The target was an HTH merR-type domain-containing protein.

Target sequence: MKIHELSKQSGIHLETIRYYEKMGLMPEPKRLANGYRDYDEASLKQLKFIKTCRALDFSLAEIKFFNEMKTQQSQHCEVDSMLAKHLASVEEKIAELTEIKHFLQSLITEDDHQAADCKAMAQLKAY

Starting minibinder sequence: SKNISMADRMEMYPLYMEFLKADEEDEAAGGEDEELTERVEELAQRIHAALERYGLTPDEFFDMMSEMRAEMEALQ

In silico complex, binder last:
Amino acid sequence: MKIHELSKQSGIHLETIRYYEKMGLMPEPKRLANGYRDYDEASLKQLKFIKTCRALDFSLAEIKFFNEMKTQQSQHCEVDSMLAKHLASVEEKIAELTEIKHFLQSLITEDDHQAADCKAMAQLKAY
Amino acid sequence: SKNISMADRMEMYPLYMEFLKADEEDEAAGGEDEELTERVEELAQRIHAALERYGLTPDEFFDMMSEMRAEMEALQ
């Protein structure tokens, strides 16, 4: 597929895709006879992976290191340390979102709303 | 949106434009001109340094720069 279609399917700006490619985060695509880049399903999978990693606050350097581990039998200790650090960050965010989820659920509870309203309003104002 | 001043945006804009032009030239050459490819990679590294300095993601940078380009072109 051409880069415009890749951008549309991934939801990533065309210019950002080119930037990722030049930063070595993307596999180098094949070239068509006319010299245009021909992107495949591996390119789309890699972009979705990058998008997921960015949503989890992985840096570009960390994503690049992760890609190098896949292609080279890199040292597992360094990868494990980096993954453990980001896992802890993800777990912290999950706990925060879970707290917000429970708070919102308490506001929606119909039959206990009067008592819950006093507590929920106090919590909402503390934010 | 980050607290990026207009002065900082204008400072980054030439880098953005150089990257776009170099990438277009590299694409037109089919990736067969090593000097063009190396130029694009150099510019990408300079963009990376700007992202780090200002705390921007690539999408935030390219969004901001494309908006500025549209404004600059509308003034012409």

All structures and binding effects described here were computed, and would need confirmation by experiment.

In the first step, with A44F and P58F together, predicted binding to the target got worse. Binder A44, in helix 2, had rested against target Y19 and M23, and binder P58, in helix 3, against target Y19 and Y20. The variant could not be placed reliably on the target. Two new aromatic rings may have crowded target Y19, although their effects were not separated. The starting design remained the template, the best design so far and the basis for the next step.

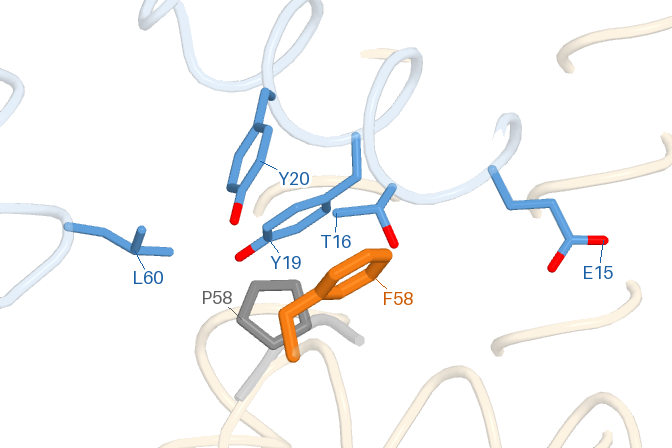
P58F laid onto the earlier design's pose, with the old side chain gray, the new one orange, and target E15, T16, Y19, Y20 and L60 blue. These views use one predicted model apiece and draw its polar contacts as dashes; the description keeps to bonds found in a majority of the models.

D23V and E27L in binder helix 1 sent predicted binding far below that of the template. Binder D23 had formed a salt bridge with target R18, and binder E27 with target R31 and R37. No dependable pose emerged, plausibly because hydrophobic side chains could not offset the charge of these arginines. Neither substitution was kept.

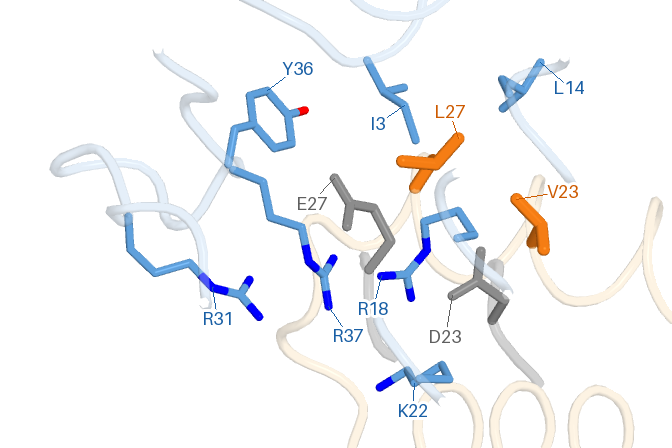
D23V and E27L, with target residues including R18, K22, R31 and R37.

Pairing G31Q with A44L was a probable impairment. Binder G31, in a loop, had only grazed target R31, whereas binder A44 had sat against target Y19 and M23. Leucine may have been too bulky for that site, but the modelled complex was too uncertain to show this or to implicate either substitution alone. The template was unchanged.

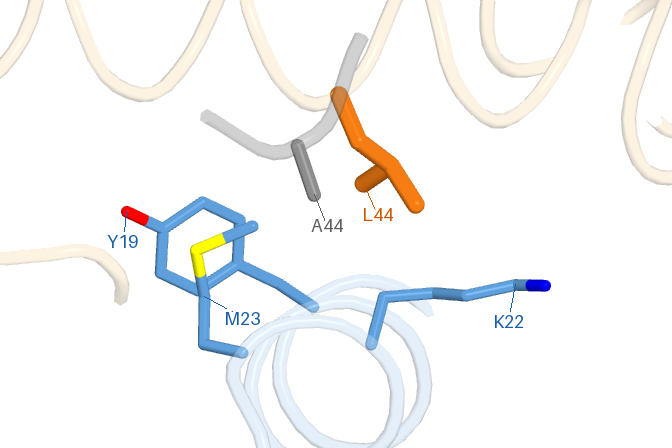
A44L, with target Y19, K22 and M23.

Carrying E41K, the binder was predicted to bind better than the template. The glutamate in helix 2 had scarcely reached target K22, while the lysine lay against it. Contact between like charges did not readily explain the gain, although the hydrocarbon portions of two lysines can pack together. This variant became the template.

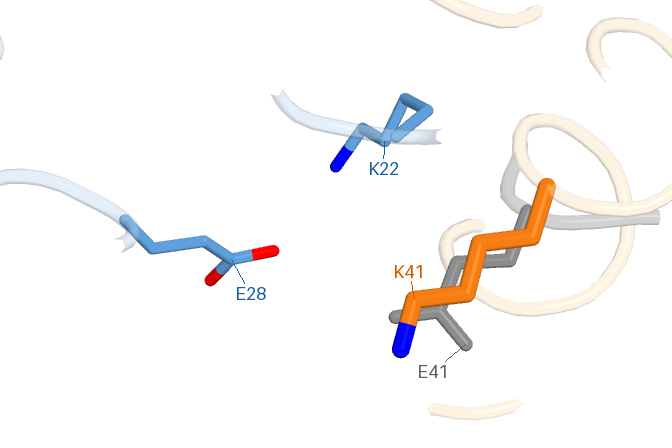
E41K, with target K22 and E28.

In the next step, D63L left the binder's predicted affinity about where it was. The aspartate in helix 3 had brushed target H13, and the leucine found no stable partner. Binder K41 also lost its contact with target K22. Removing a marginal acidic contact apparently mattered little, and the substitution was not retained.

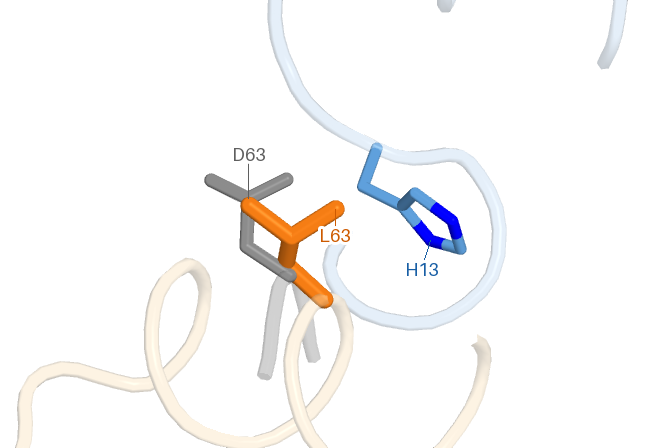
D63L, with target H13.

With L51I, predicted binding stayed roughly level. Both side chains packed against target Y19 from helix 2, suggesting that either aliphatic shape suited the ring. Binder H48 gained a hydrogen bond to the same tyrosine without evident benefit, and the template kept L51.

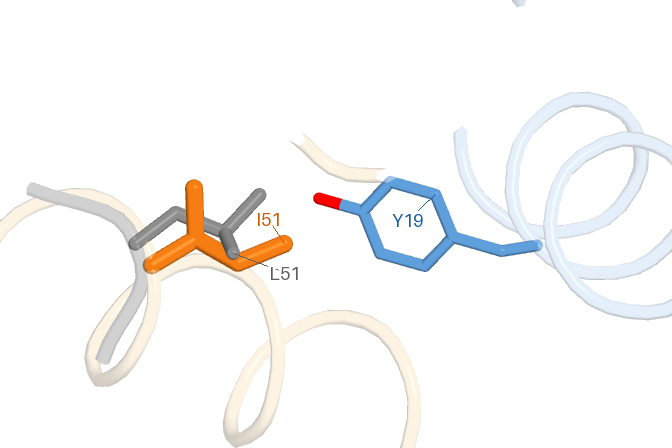
L51I, with target Y19.

P58E and D63R in binder helix 3 raised predicted binding above that of the template. Binder E58 kept the proline's contacts with target Y19 and Y20 and extended to target T16 and L60. Its carboxylate also formed a hydrogen bond with target Y20 and a salt bridge with target R54, neither of which a proline side chain can make. Binder R63 lay against target H13, which the aspartate had only skimmed, and hydrogen-bonded to the backbone of target G11. These additions presumably outweighed the loss of packing between binder D59 and target T16. Both substitutions entered the template.

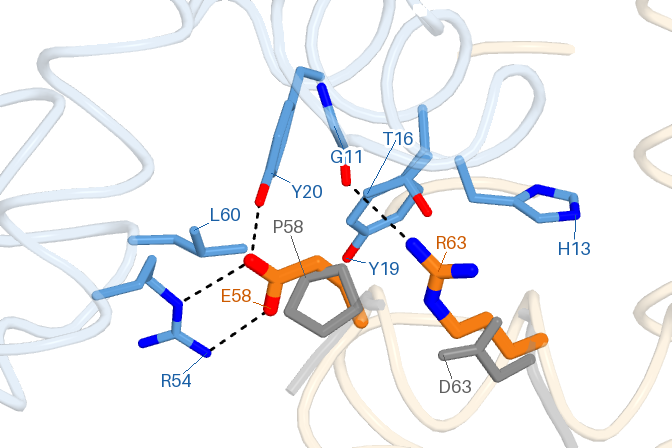
P58E and D63R, with target G11, H13, T16, Y19, Y20, R54 and L60.

Combining A44R with D59M was predicted to be a large impairment. Binder D59, in helix 3, had hydrogen-bonded to target T16 and the backbone of target H13, a role for which methionine is poorly suited. Arginine put a long, charged side chain where alanine had met target Y19 and M23. Either change could have been responsible, and no reliable pose was available to help distinguish them. Both were dropped.

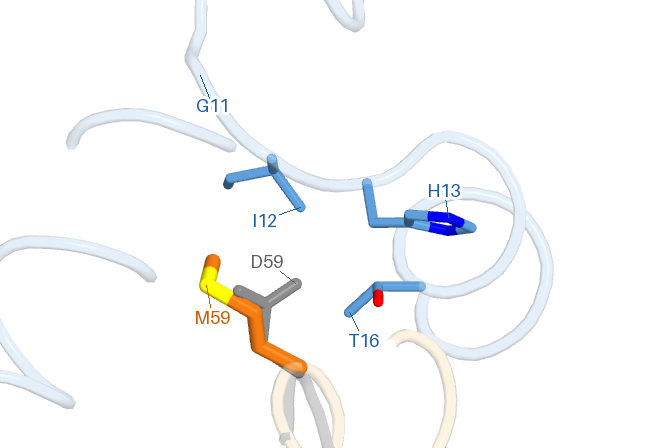
D59M laid onto the earlier design's pose, with target G11, I12, H13 and T16.

Carrying R63Y, the binder was expected to bind much like the template. Tyrosine gave up the hydrogen bond to target G11 and made only glancing contact with target H13. Binder D59 lost its bond to the target H13 backbone, while the binder G30 backbone gained one to target R31 and binder A44 met target K22. This tolerance suggested that P58E had contributed more than D63R to their joint gain, although it was never tested alone. The template retained R63.

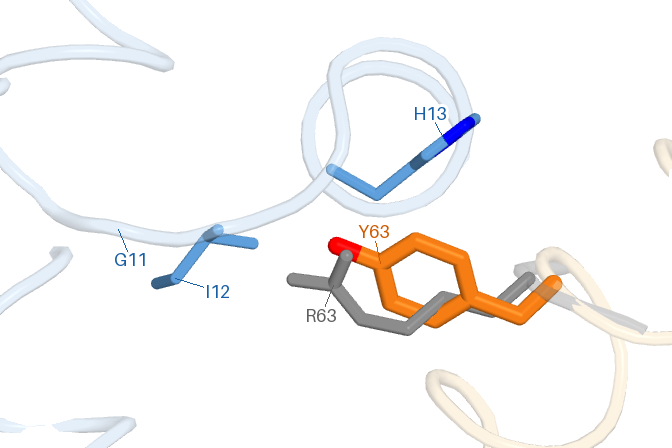
R63Y, with target G11, I12 and H13.

In the following step, F62D rendered the binder far less adherent to the target in the model. The phenylalanine in helix 3 had spanned target E15, T16 and Y19, and without it no trustworthy pose was found. Aspartate removed a broad nonpolar surface and probably put a negative charge close to target E15. It was not adopted.

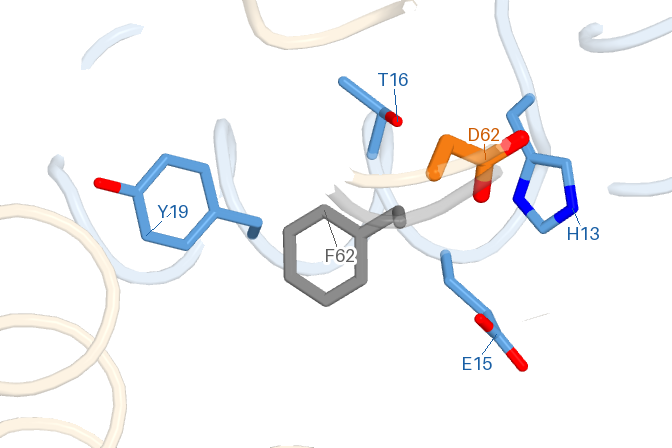
F62D laid onto the earlier design's pose, with target H13, E15, T16 and Y19.

As for F62T, predicted binding got much worse. Threonine contacted target H13 and E15 and hydrogen-bonded to target T16, but did not reach target Y19. Binder D59 and R63 lost their bonds to the target backbone, and binder Y16 its packing against target E15. A new salt bridge from binder D26 to target R37 did not compensate. A small polar residue seemed unable to replace the ring, and F62 stayed.

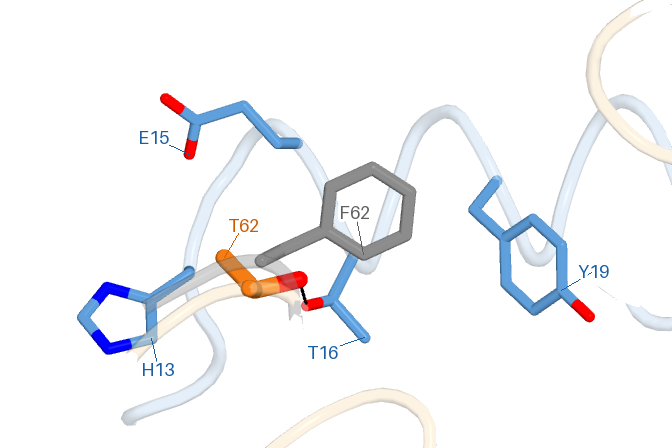
F62T, with target H13, E15, T16 and Y19.

I47L in binder helix 2 left predicted binding essentially flat against the template. Leucine leaned on target Y19 as isoleucine had, so hydrophobic contact appeared to matter more here than the branching of the side chain. The template kept I47.

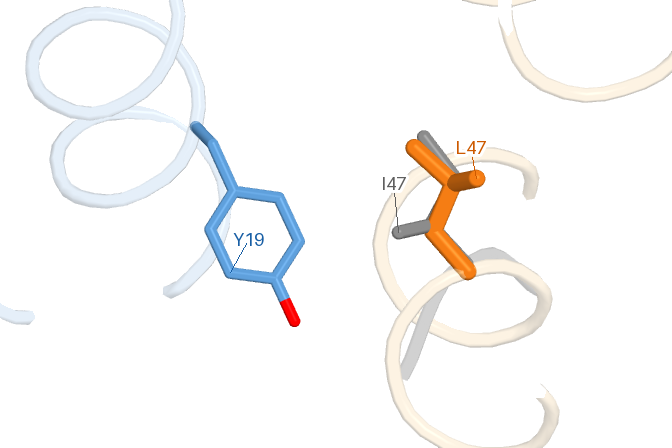
I47L, with target Y19.

Q45V together with F62T amounted to a severe predicted impairment. In helix 2, valine nearly lost the contact that glutamine had made with target M23. Binder T62 met target E15 and hydrogen-bonded to target T16, but again missed target Y19, and binder D59 and R63 lost their hydrogen bonds to the target. Because F62T alone had caused a large decline, the effect of Q45V remained unresolved. Neither was carried forward.

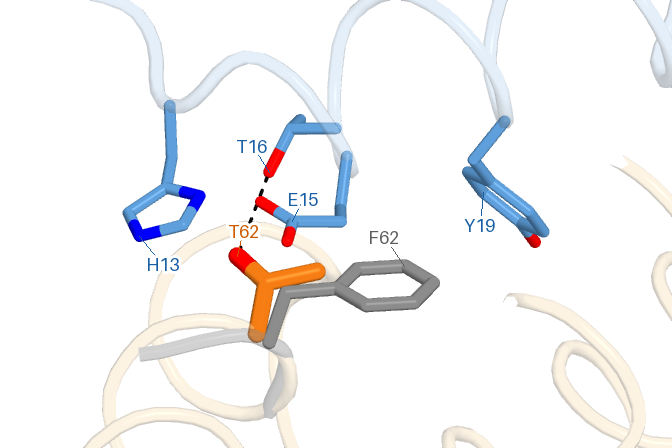
F62T in the double variant, with target H13, E15, T16 and Y19.

Carrying Y16R, the binder was predicted to bind worse than the template. The tyrosine in helix 1 had both packed against and hydrogen-bonded to target E15, whereas arginine offered only a salt bridge. Although binder F19 and D23 gained contacts with target K22, charge pairing seemed a poor exchange for the fit of the ring. Y16 was retained.

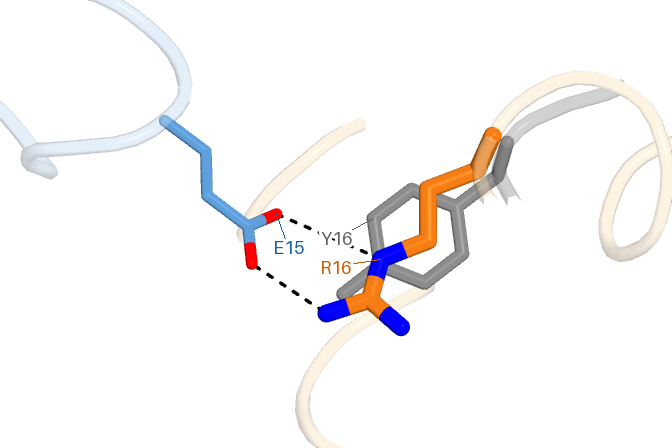
Y16R, with target E15.

In the next step, V40Q made the modelled grip on the target neither appreciably tighter nor looser. Glutamine preserved the packing of helix 2 against target K22 and added a hydrogen bond to it. Binder F19 gained contacts with target R18 and K22, and binder D23 a salt bridge with target R37. However, binder E27 lost its bridge to target R18, and binder D59 its hydrogen bonds. These changes may have cancelled out, and the template kept V40.

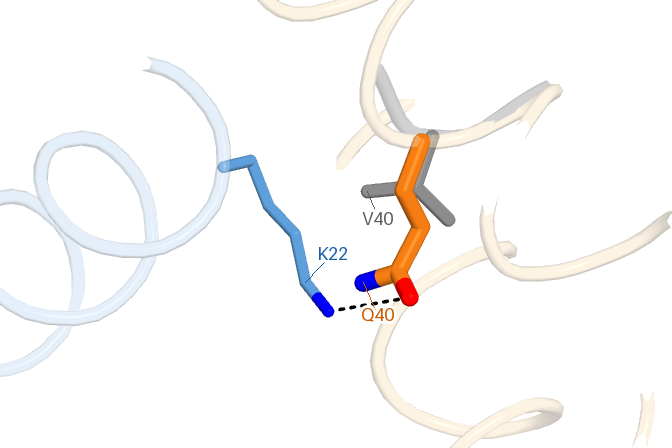
V40Q, with target K22.

With T57E, predicted binding to the target got better. The threonine, in the loop before helix 3, had lightly touched target R54, and the glutamate made similarly faint contact with target Y20 and R54. Nearby, binder D59 settled against target I12 and T16, while binder E58 lost its packing on that threonine. The direct contacts did not explain the gain, although longer-range attraction to target R54 or better seating of the helix may have contributed. The substitution was kept.

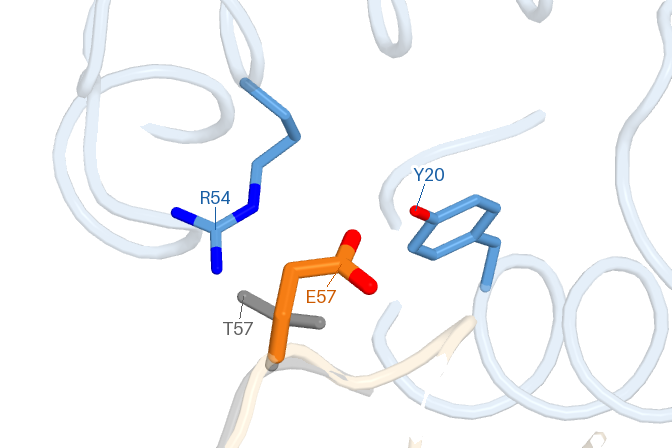
T57E, with target Y20 and R54.

The highest-ranked design in the series carried E41K, T57E, P58E and D63R. It was predicted to bind far better than the starting design, and its interface was modelled with confidence.

Final sequence: SKNISMADRMEMYPLYMEFLKADEEDEAAGGEDEELTERVKELAQRIHAALERYGLEEDEFFRMMSEMRAEMEALQ

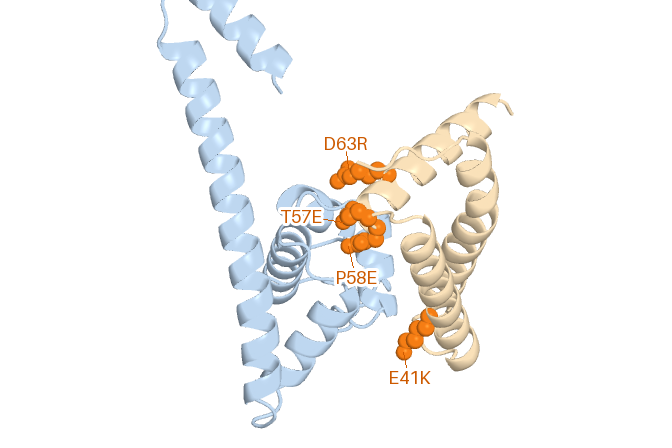
The whole final complex, with the target pale blue, the binder pale orange, and side chains that differ from the start shown as orange spheres.

Overall, the predictions favored a hydrophobic center around target Y19, flanked by acidic residues facing the target's basic side chains. The center comprised binder F19, A44, I47 and F62. The clearest requirement was at position 62, where phenylalanine far outperformed both small polar replacements, while positions 47 and 51 tolerated an exchange of leucine and isoleucine. Against target E15, tyrosine was preferred to arginine at binder position 16.

On one flank, binder D23, D26 and E27 paired with the basic patch formed by target R18, K22, R31 and R37. On the other, binder E58 engaged target Y20 and R54, and binder D59 hydrogen-bonded to target H13 and T16. Glutamate at binder position 57 and lysine at 41 were favored for less evident reasons, and positions 40 and 63 were permissive. The predictions argued against small polar residues at binder position 62 and, on the evidence of paired substitutions only, against enlarging A44, placing phenylalanine at 58, or making D23, E27 or D59 hydrophobic.